User: The target is a thioredoxin family protein from Actinomycetes.

Target sequence: MAYYNDLSPYEYSDDADETGEGAGSGASLLNVGWLAEGHEFWRGDVPEGFVEALLDLAKDTVNVYRGMHFCDFCPTFQEARKNVRFRDVFIGSGEVHVRGGQGRVYAAPALVVHYVADHGYQPPREFVDAVLATGVGK

Starting minibinder, the first parent: NHFKLADEADLAQLPETLRNDYLLIQSLIISGRYSPQEMEEMIDFMDMRLREFVRENGSQYEGLRRRLMRVLRNIAEQVQ

Predicted starting complex, target first:
Amino acid sequence: MAYYNDLSPYEYSDDADETGEGAGSGASLLNVGWLAEGHEFWRGDVPEGFVEALLDLAKDTVNVYRGMHFCDFCPTFQEARKNVRFRDVFIGSGEVHVRGGQGRVYAAPALVVHYVADHGYQPPREFVDAVLATGVGK
Amino acid sequence: NHFKLADEADLAQLPETLRNDYLLIQSLIISGRYSPQEMEEMIDFMDMRLREFVRENGSQYEGLRRRLMRVLRNIAEQVQ
């Protein structure tokens, strides 16, 4: 799993299925939660309900072709292996795309649910706001 | 169907938790139930933990890490 700084530009990849969804392909897409061993991440609280909202988004992932990843931060492989599922949702591969303000779209690995819930990862506030806003009225 | 497994003397040099992770990953790869990508992720996890061990305990353990990782890669190639 490659590391990317939070809010760095997500590079749109060419793949076999280039349907060209949406306008301005890739220009507004920002990385969130692409953590890796050897790279520090912010720790802190998230609002009540955020993990649940994020987990709901992780039930319908995209780009599963990026493959599975085991969390670098679990103390044992047995724990990392268990955490490819969170409350029976598979989060070990794929990503969620979350619309924010000003045409921004955030791309996070589904595994970000585990990073927040179990390792205290605090995502950028704009991502947290976007996730919670997506859950409203659902 | 015959796999060359990690040498017990090599495994004995690891702390128990790290040795247990290695043995688990070795068994999962042997099972043949995982895709090549899944096996590569297991191997990468194990190498990350062994590199951490070497970093914390000294470069004299680099040979141990290389031998243990070669075993896993060879098994993964064999089960394809």
């Amino acid at each position: 799993m490659a590391y990317y700084n939070d809010l760095s530009p997500y590079e749109y990849s060419d793949d076999a299925d280039e349907t060209g969804e949406g306008a301005g392909s890739g220009a507004s897409l920002l990385n969130v939660g692409w953590l890796a061993e050897g790279h520090e991440f912010w720790r802190g609280d998230v609002p009540e309900g955020f993990v649940e909202a994020l987990l709901d988004l992780a039930k319908d992932t995209v780009n599963v072709y990026r493959g599975m990843h085991f969390c670098d931060f679990c103390p044992t492989f047995q724990e990392a292996r268990k955490n490819v599922r969170f409350r029976d949702v598979f989060i070990g591969s794929g990503e969620v795309h979350v619309r924010g303000g000003q045409g921004r779209v955030y791309a996070a690995p589904a595994l970000v649910v585990h990073y927040v819930a179990d390792h205290g990862y605090q995502p950028p506030r704009e991502f947290v706001d976007a996730v919670l806003a997506t859950g409203v009225g659902k | 169907n015959h796999f060359k497994l990690a040498d017990e003397a090599d495994l004995a040099q690891l702390p128990e938790t790290l040795r247990n992770d290695y043995l688990l990953i070795q068994s999962l790869i042997i099972s043949g139930r995982y895709s090549p990508q899944e096996m590569e992720e297991m191997i990468d996890f194990m190498d990350m933990r062994l590199r951490e061990f070497v970093r914390e305990n000294g470069s004299q353990y680099e040979g141990l890490r290389r031998r243990l990782m070669r075993v896993l890669r060879n098994i993964a190639e064999q089960v394809q």

All structures and binding outcomes here come from computation, not experiment.

Evaluate the effect of the binder replacements E41I and F45L on predicted affinity.

Advisor: Predicted affinity falls sharply. In the parent, E41 lies against target M68, H69 and F70, hydrogen-bonding to H69, while F45 meets target T76, F77 and A80. The candidate cannot be placed reliably, perhaps because it loses both a polar bond and an aromatic ring.

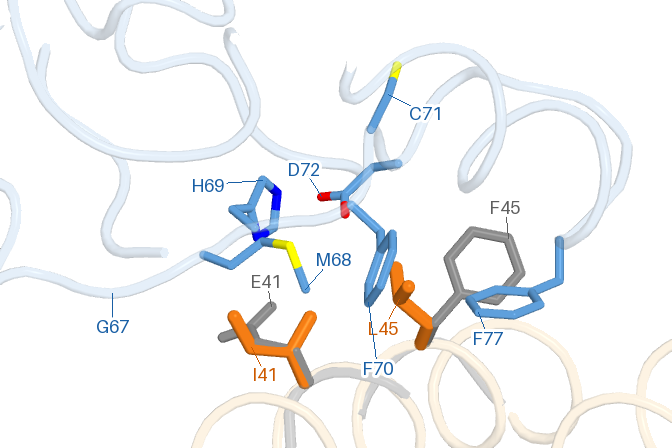
E41I and F45L overlaid on the parent's pose near target H69, F70 and F77, with old side chains gray, new ones orange and target residues blue. Here and below, any dashes link polar atoms that lie close in one sampled model; the text goes by what most predictions agree on, which may be fewer bonds.

User: Suppose someone swaps in D21L and R49S. Is that a predicted upgrade?

Advisor: No, a large predicted downgrade, with no dependable pose. Binder D21 and R49 hydrogen-bond to the target backbone at F77 and P75, respectively. Leucine's side chain cannot bond this way, and serine may be too short.

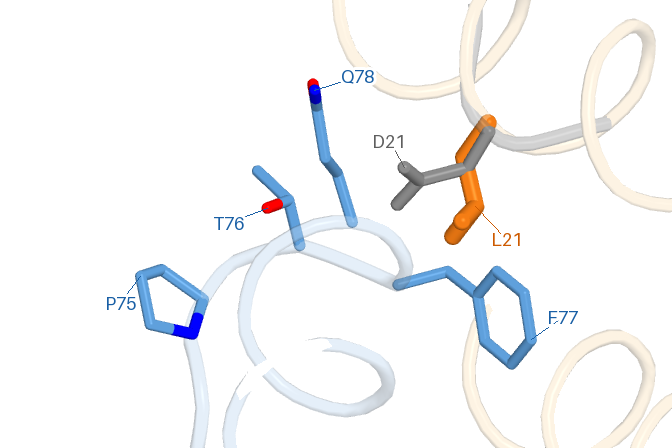
D21L overlaid on the parent's pose near target T76 and F77.

User: Weaker or stronger in the predictions: the binder with D21V and M48Y?

Advisor: Much weaker, as modelled, and its placement is uncertain. Valine gives up the bond to target F77, and tyrosine puts a rigid ring where flexible methionine meets target E37 and D72. Either could be responsible.

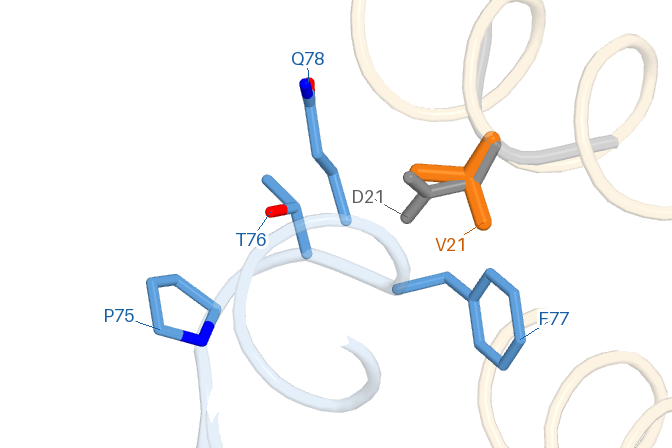
D21V overlaid on the parent's pose near target T76 and F77.

User: How would L28M and R49A change modelled engagement?

Advisor: They greatly weaken predicted engagement, leaving no clear pose. Binder L28 rests against target F77 and R81. Methionine stays hydrophobic but changes shape, while alanine cannot supply arginine's bond to target P75.

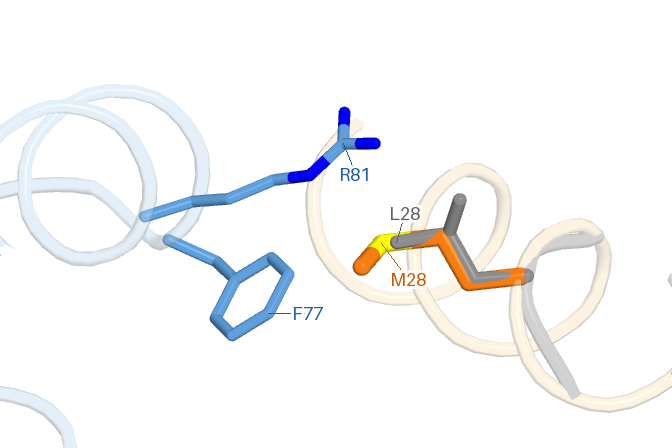
L28M overlaid on the parent's pose near target F77 and R81.

User: My colleague expects the D21Y and E41Y candidate to bind more poorly than the parent. Do you agree?

Advisor: Yes, it is predicted to bind far more poorly, without a settled position. The parent's carboxylates bond to target F77 and H69, and bulky tyrosines probably cannot reproduce that geometry.

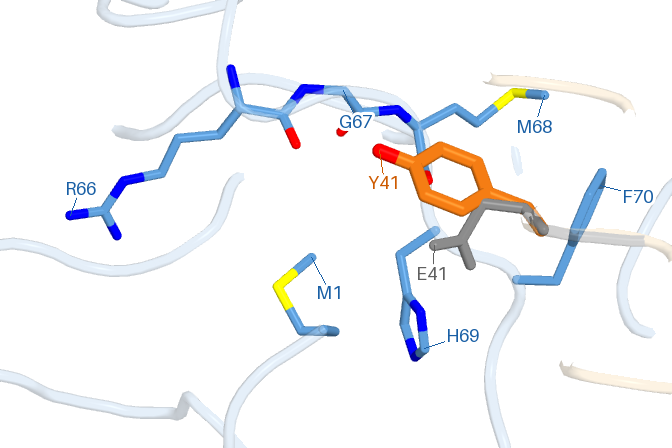
E41Y overlaid on the parent's pose near target M68, H69 and F70.

User: Tighter or looser predicted binding after I25Y and Q37A?

Advisor: Far looser, by prediction, with no trustworthy pose. Binder I25 touches target F77, while binder Q37 meets target G67 and bonds to the R66 backbone. Tyrosine may crowd F77, and alanine removes the bonding amide.

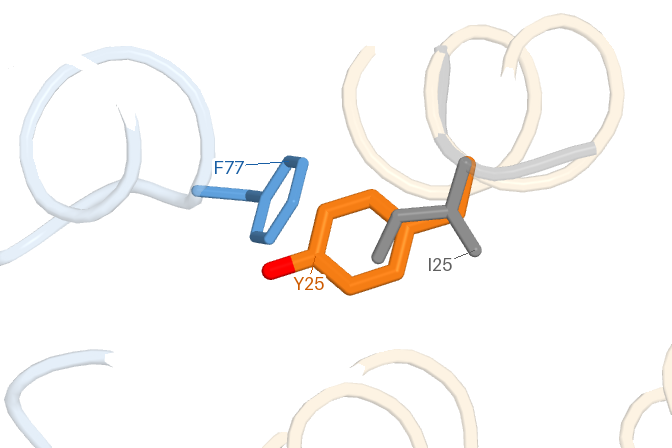
I25Y overlaid on the parent's pose near target F77.

User: Evaluate the effect of E41D and F45A on computed affinity.

Advisor: Computed affinity drops steeply, and the pose is unresolved. Both side chains shrink, so aspartate may fall short of target H69, and alanine offers little surface to target F77 and A80.

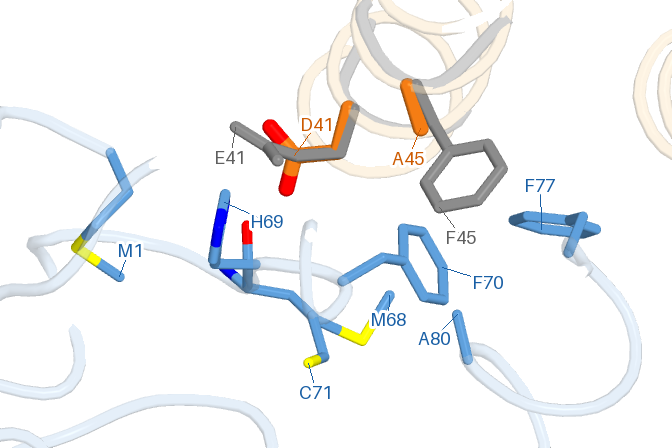
E41D and F45A overlaid on the parent's pose near target H69, F77 and A80.

User: Would L24E with R49W be an upgrade for predicted binding?

Advisor: No, a major predicted downgrade, with no reliable placement. Glutamate puts charge where leucine covers target F77 and Q78, which is probably costly, and tryptophan is unlikely to keep arginine's bond to target P75.

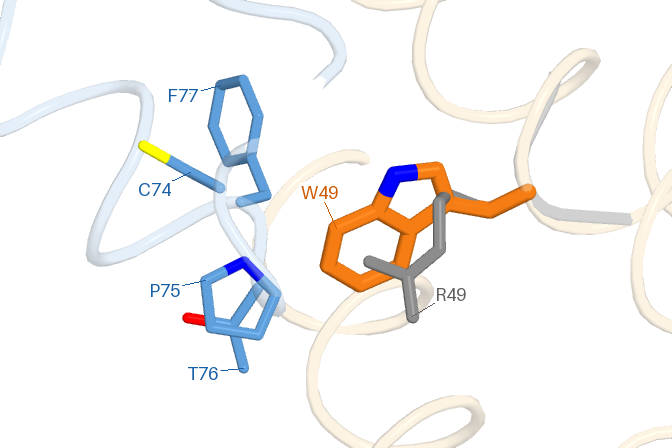
R49W overlaid on the parent's pose near target P75 and T76.

User: Weaker or stronger, as modelled: F45Y with R49F?

Advisor: Much weaker in the prediction, which finds no convincing pose. Tyrosine adds a hydroxyl to the ring beside target F77 and A80, and phenylalanine's side chain cannot hydrogen-bond to target P75. Their effects cannot be separated here.

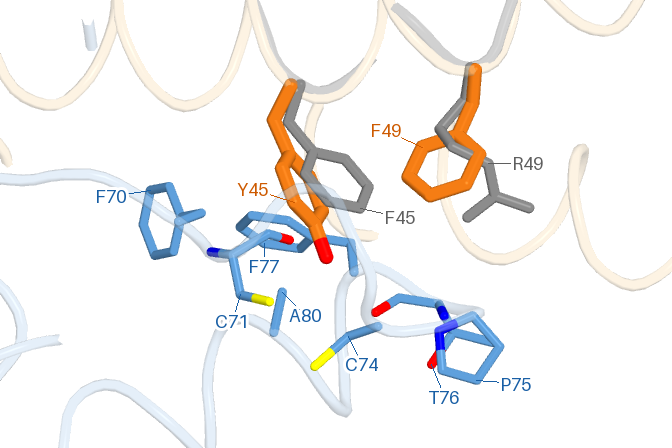
F45Y and R49F overlaid on the parent's pose near target P75, F77 and A80.

User: How would D21F and E41W change predicted engagement?

Advisor: Predicted engagement weakens greatly, and the binder's position becomes doubtful. Large aromatics replace the acids that bond to target F77 and H69, so lost bonds and crowding are both plausible causes.

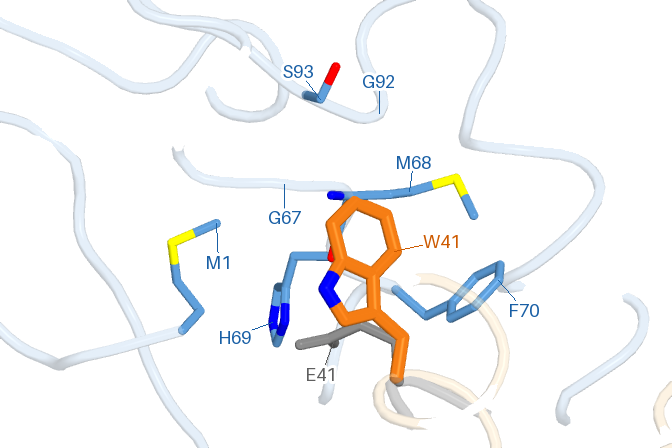
E41W overlaid on the parent's pose near target M68, H69 and F70.

User: My colleague expects poorer binding from E38D with E41D. What is your opinion?

Advisor: The prediction agrees: far poorer, with no well-defined pose. Both binder glutamates touch target M68, and E41 also reaches target H69 and F70. Charge is preserved, so shorter reach or aspartate's lower helix propensity may matter.

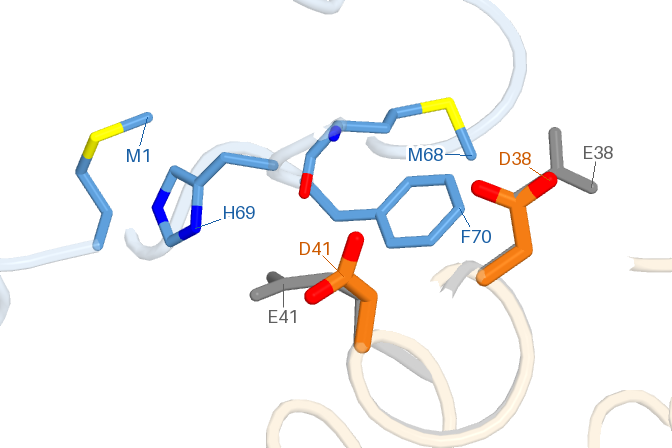
E38D and E41D overlaid on the parent's pose near target M68, H69 and F70.

User: Is binding expected to be tighter or looser after D21S and M48R?

Advisor: Looser, as computed, so the starting design remains the parent. Binder S21 keeps the bond to target F77 and adds one to Q78, but loses aspartate's packing against T76 and F77. Binder R48 forms a salt bridge with target D72 and gives up contact with E37. The new bonds apparently do not offset the losses.

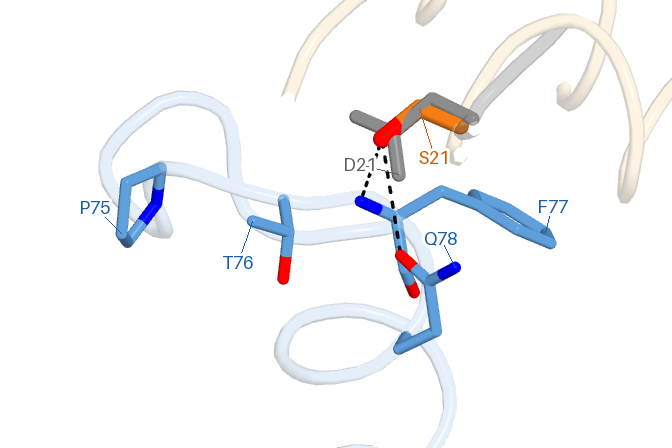
D21S near target T76, F77 and Q78.

User: Evaluate the effect of M48R and E52R on predicted affinity.

Advisor: Predicted affinity rises greatly, and this candidate becomes the parent. On helix 3, binder R48 lies against target D72, forms a salt bridge with it and bonds to the F70 backbone. Binder E52 has no steady contact, whereas R52 pairs with target E37. Binder F45 also shifts from target T76 to F70.

Positive charge seems to suit this acidic patch. M48R also appears in the previous candidate, however, so it does not guarantee a gain, and neither replacement is tested alone.

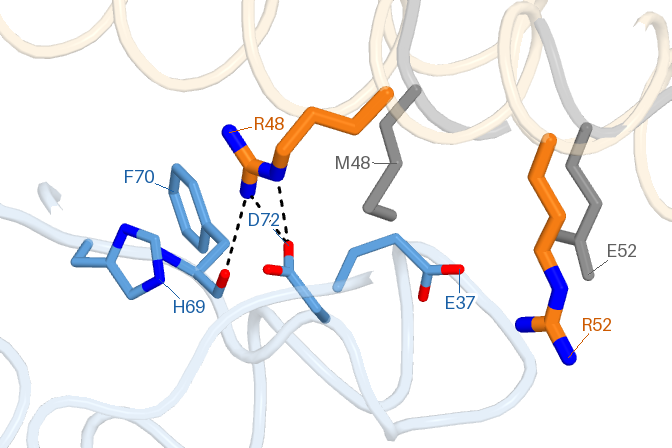
M48R and E52R near target E37, F70 and D72.

User: Suppose R48E and R49M go in. Is that a predicted upgrade?

Advisor: No, a severe predicted downgrade, with no credible pose. Glutamate probably repels target D72, and methionine cannot make the bonds that this parent's R49 forms with the target backbone at D72, C74 and P75.

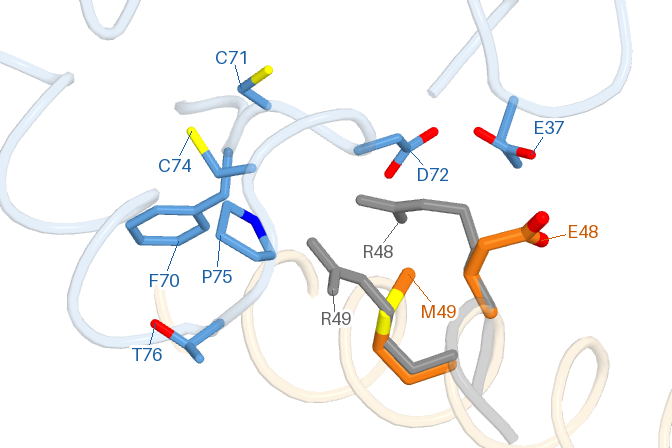
R48E and R49M near target D72, C74 and P75.

User: Weaker or stronger by computation: T17D with I25L?

Advisor: Much weaker, as computed. On helix 2, binder T17 only grazes target P75 and T76, whereas D17 settles against T76. Binder L25 still meets target F77, and binder D21 gains a bond to the target's Q78 backbone. However, binder R48 loses its bond to target F70 and its packing against D72, and binder R49 loses its D72 bond. The cost may therefore arise indirectly, on helix 3.

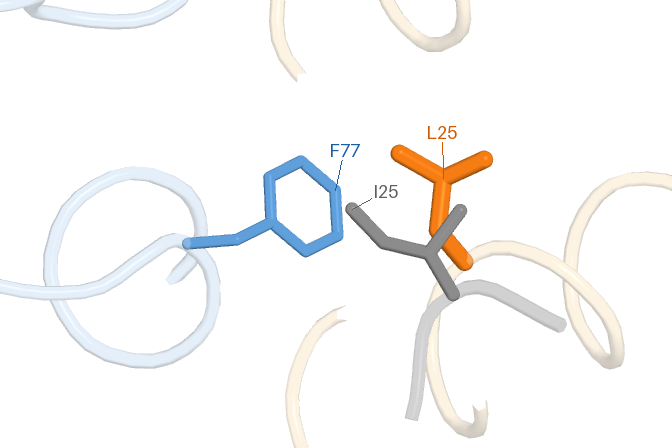
I25L near target F77.

User: How would E41T and R49W change computed engagement?

Advisor: Computed engagement weakens sharply, and no firm pose emerges. Threonine, a poor helix former, replaces the glutamate beside target M68 and F70. Tryptophan probably cannot reproduce arginine's bonds along the target loop.

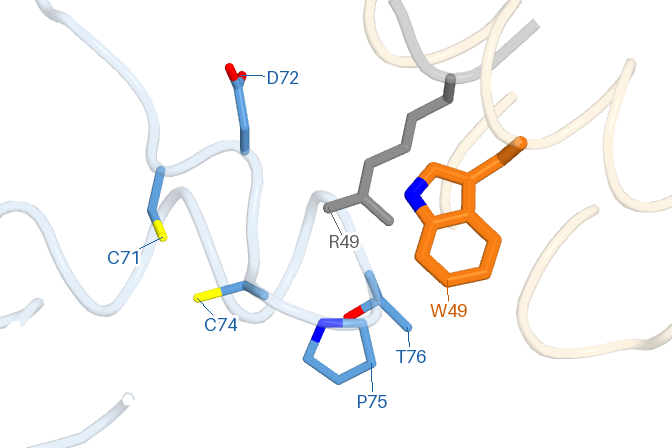
R49W near target D72, C74 and P75.

User: Is my colleague justified in expecting poorer binding from E38I with E41A?

Advisor: No, it is predicted to bind more strongly, and it becomes the parent. Binder A41 keeps glutamate's contacts with target M68 and F70. Binder E38 only brushes M68, and I38 brushes both. These similar contacts do not explain the gain, though removing charge beside hydrophobic residues may help. Neither replacement can take sole credit.

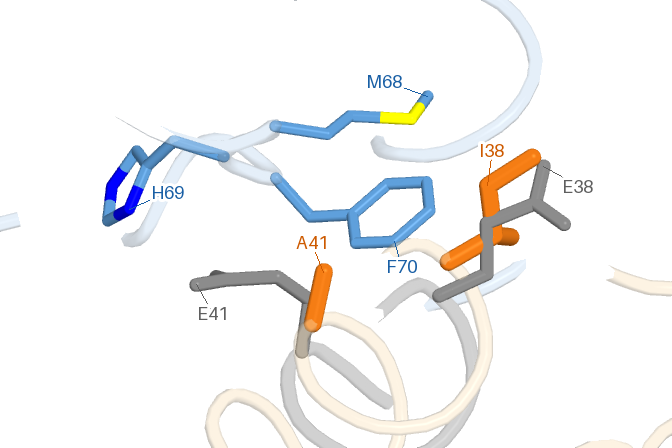
E38I and E41A near target M68, H69 and F70.

User: Tighter or looser modelled binding after D7N and F45S?

Advisor: Neither, really: predicted binding is about the same, so the parent stays. Binder position 7, in a loop, has no steady target contact either way. Binder S45 still meets target F70 and F77 but loses A80, and binder L28 loses target F77. Binder R49 trades its bond to target D72 for backbone bonds to C71 and T76, and now rests against T76, which may compensate.

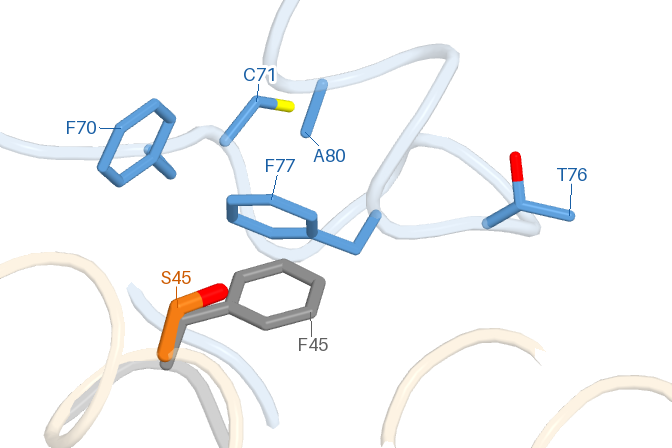
F45S near target F70, F77 and A80.

User: Which design ranks best overall?

Advisor: The candidate carrying E38I, E41A, M48R and E52R. It is predicted to bind far better than the start, with a confidently modelled interface.

Its sequence: NHFKLADEADLAQLPETLRNDYLLIQSLIISGRYSPQIMEAMIDFMDRRLRRFVRENGSQYEGLRRRLMRVLRNIAEQVQ

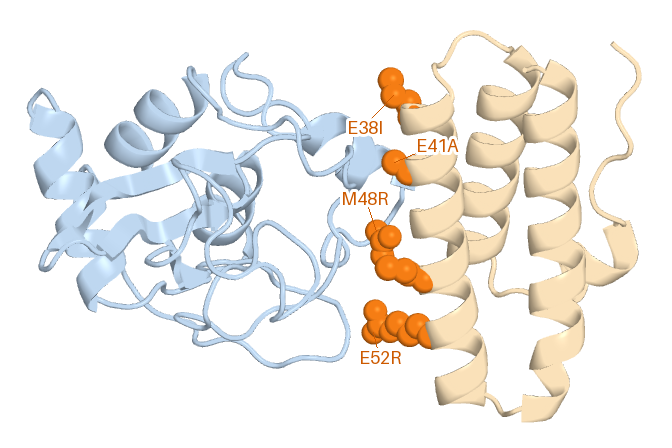
The whole final complex, with the target pale blue, the binder pale orange and side chains that differ from the start as orange spheres.

User: What does this target want from a binder?

Advisor: The predictions favor hydrophobic cover for target F77 and F70. Binder L24, I25, L28, M42 and F45 surround F77, with the last two also meeting F70, although serine is tolerated at 45 in the best design. Nearby, binder D21 bonds to the target's F77 backbone, and binder Y34 to target R81.

They also favor arginines along helix 3: binder R48 pairs with target D72, binder R52 and R55 pair with target E37, and binder R49 bonds to the target's loop backbone. Beside target M68 and F70, they prefer nonpolar isoleucine at binder position 38 together with small alanine at 41.

They argue against replacing binder D21 or R49, putting acids at 24 or 48, or placing large aromatics at 25 or 41. Because every candidate pairs two replacements, these warnings about individual positions remain inferences.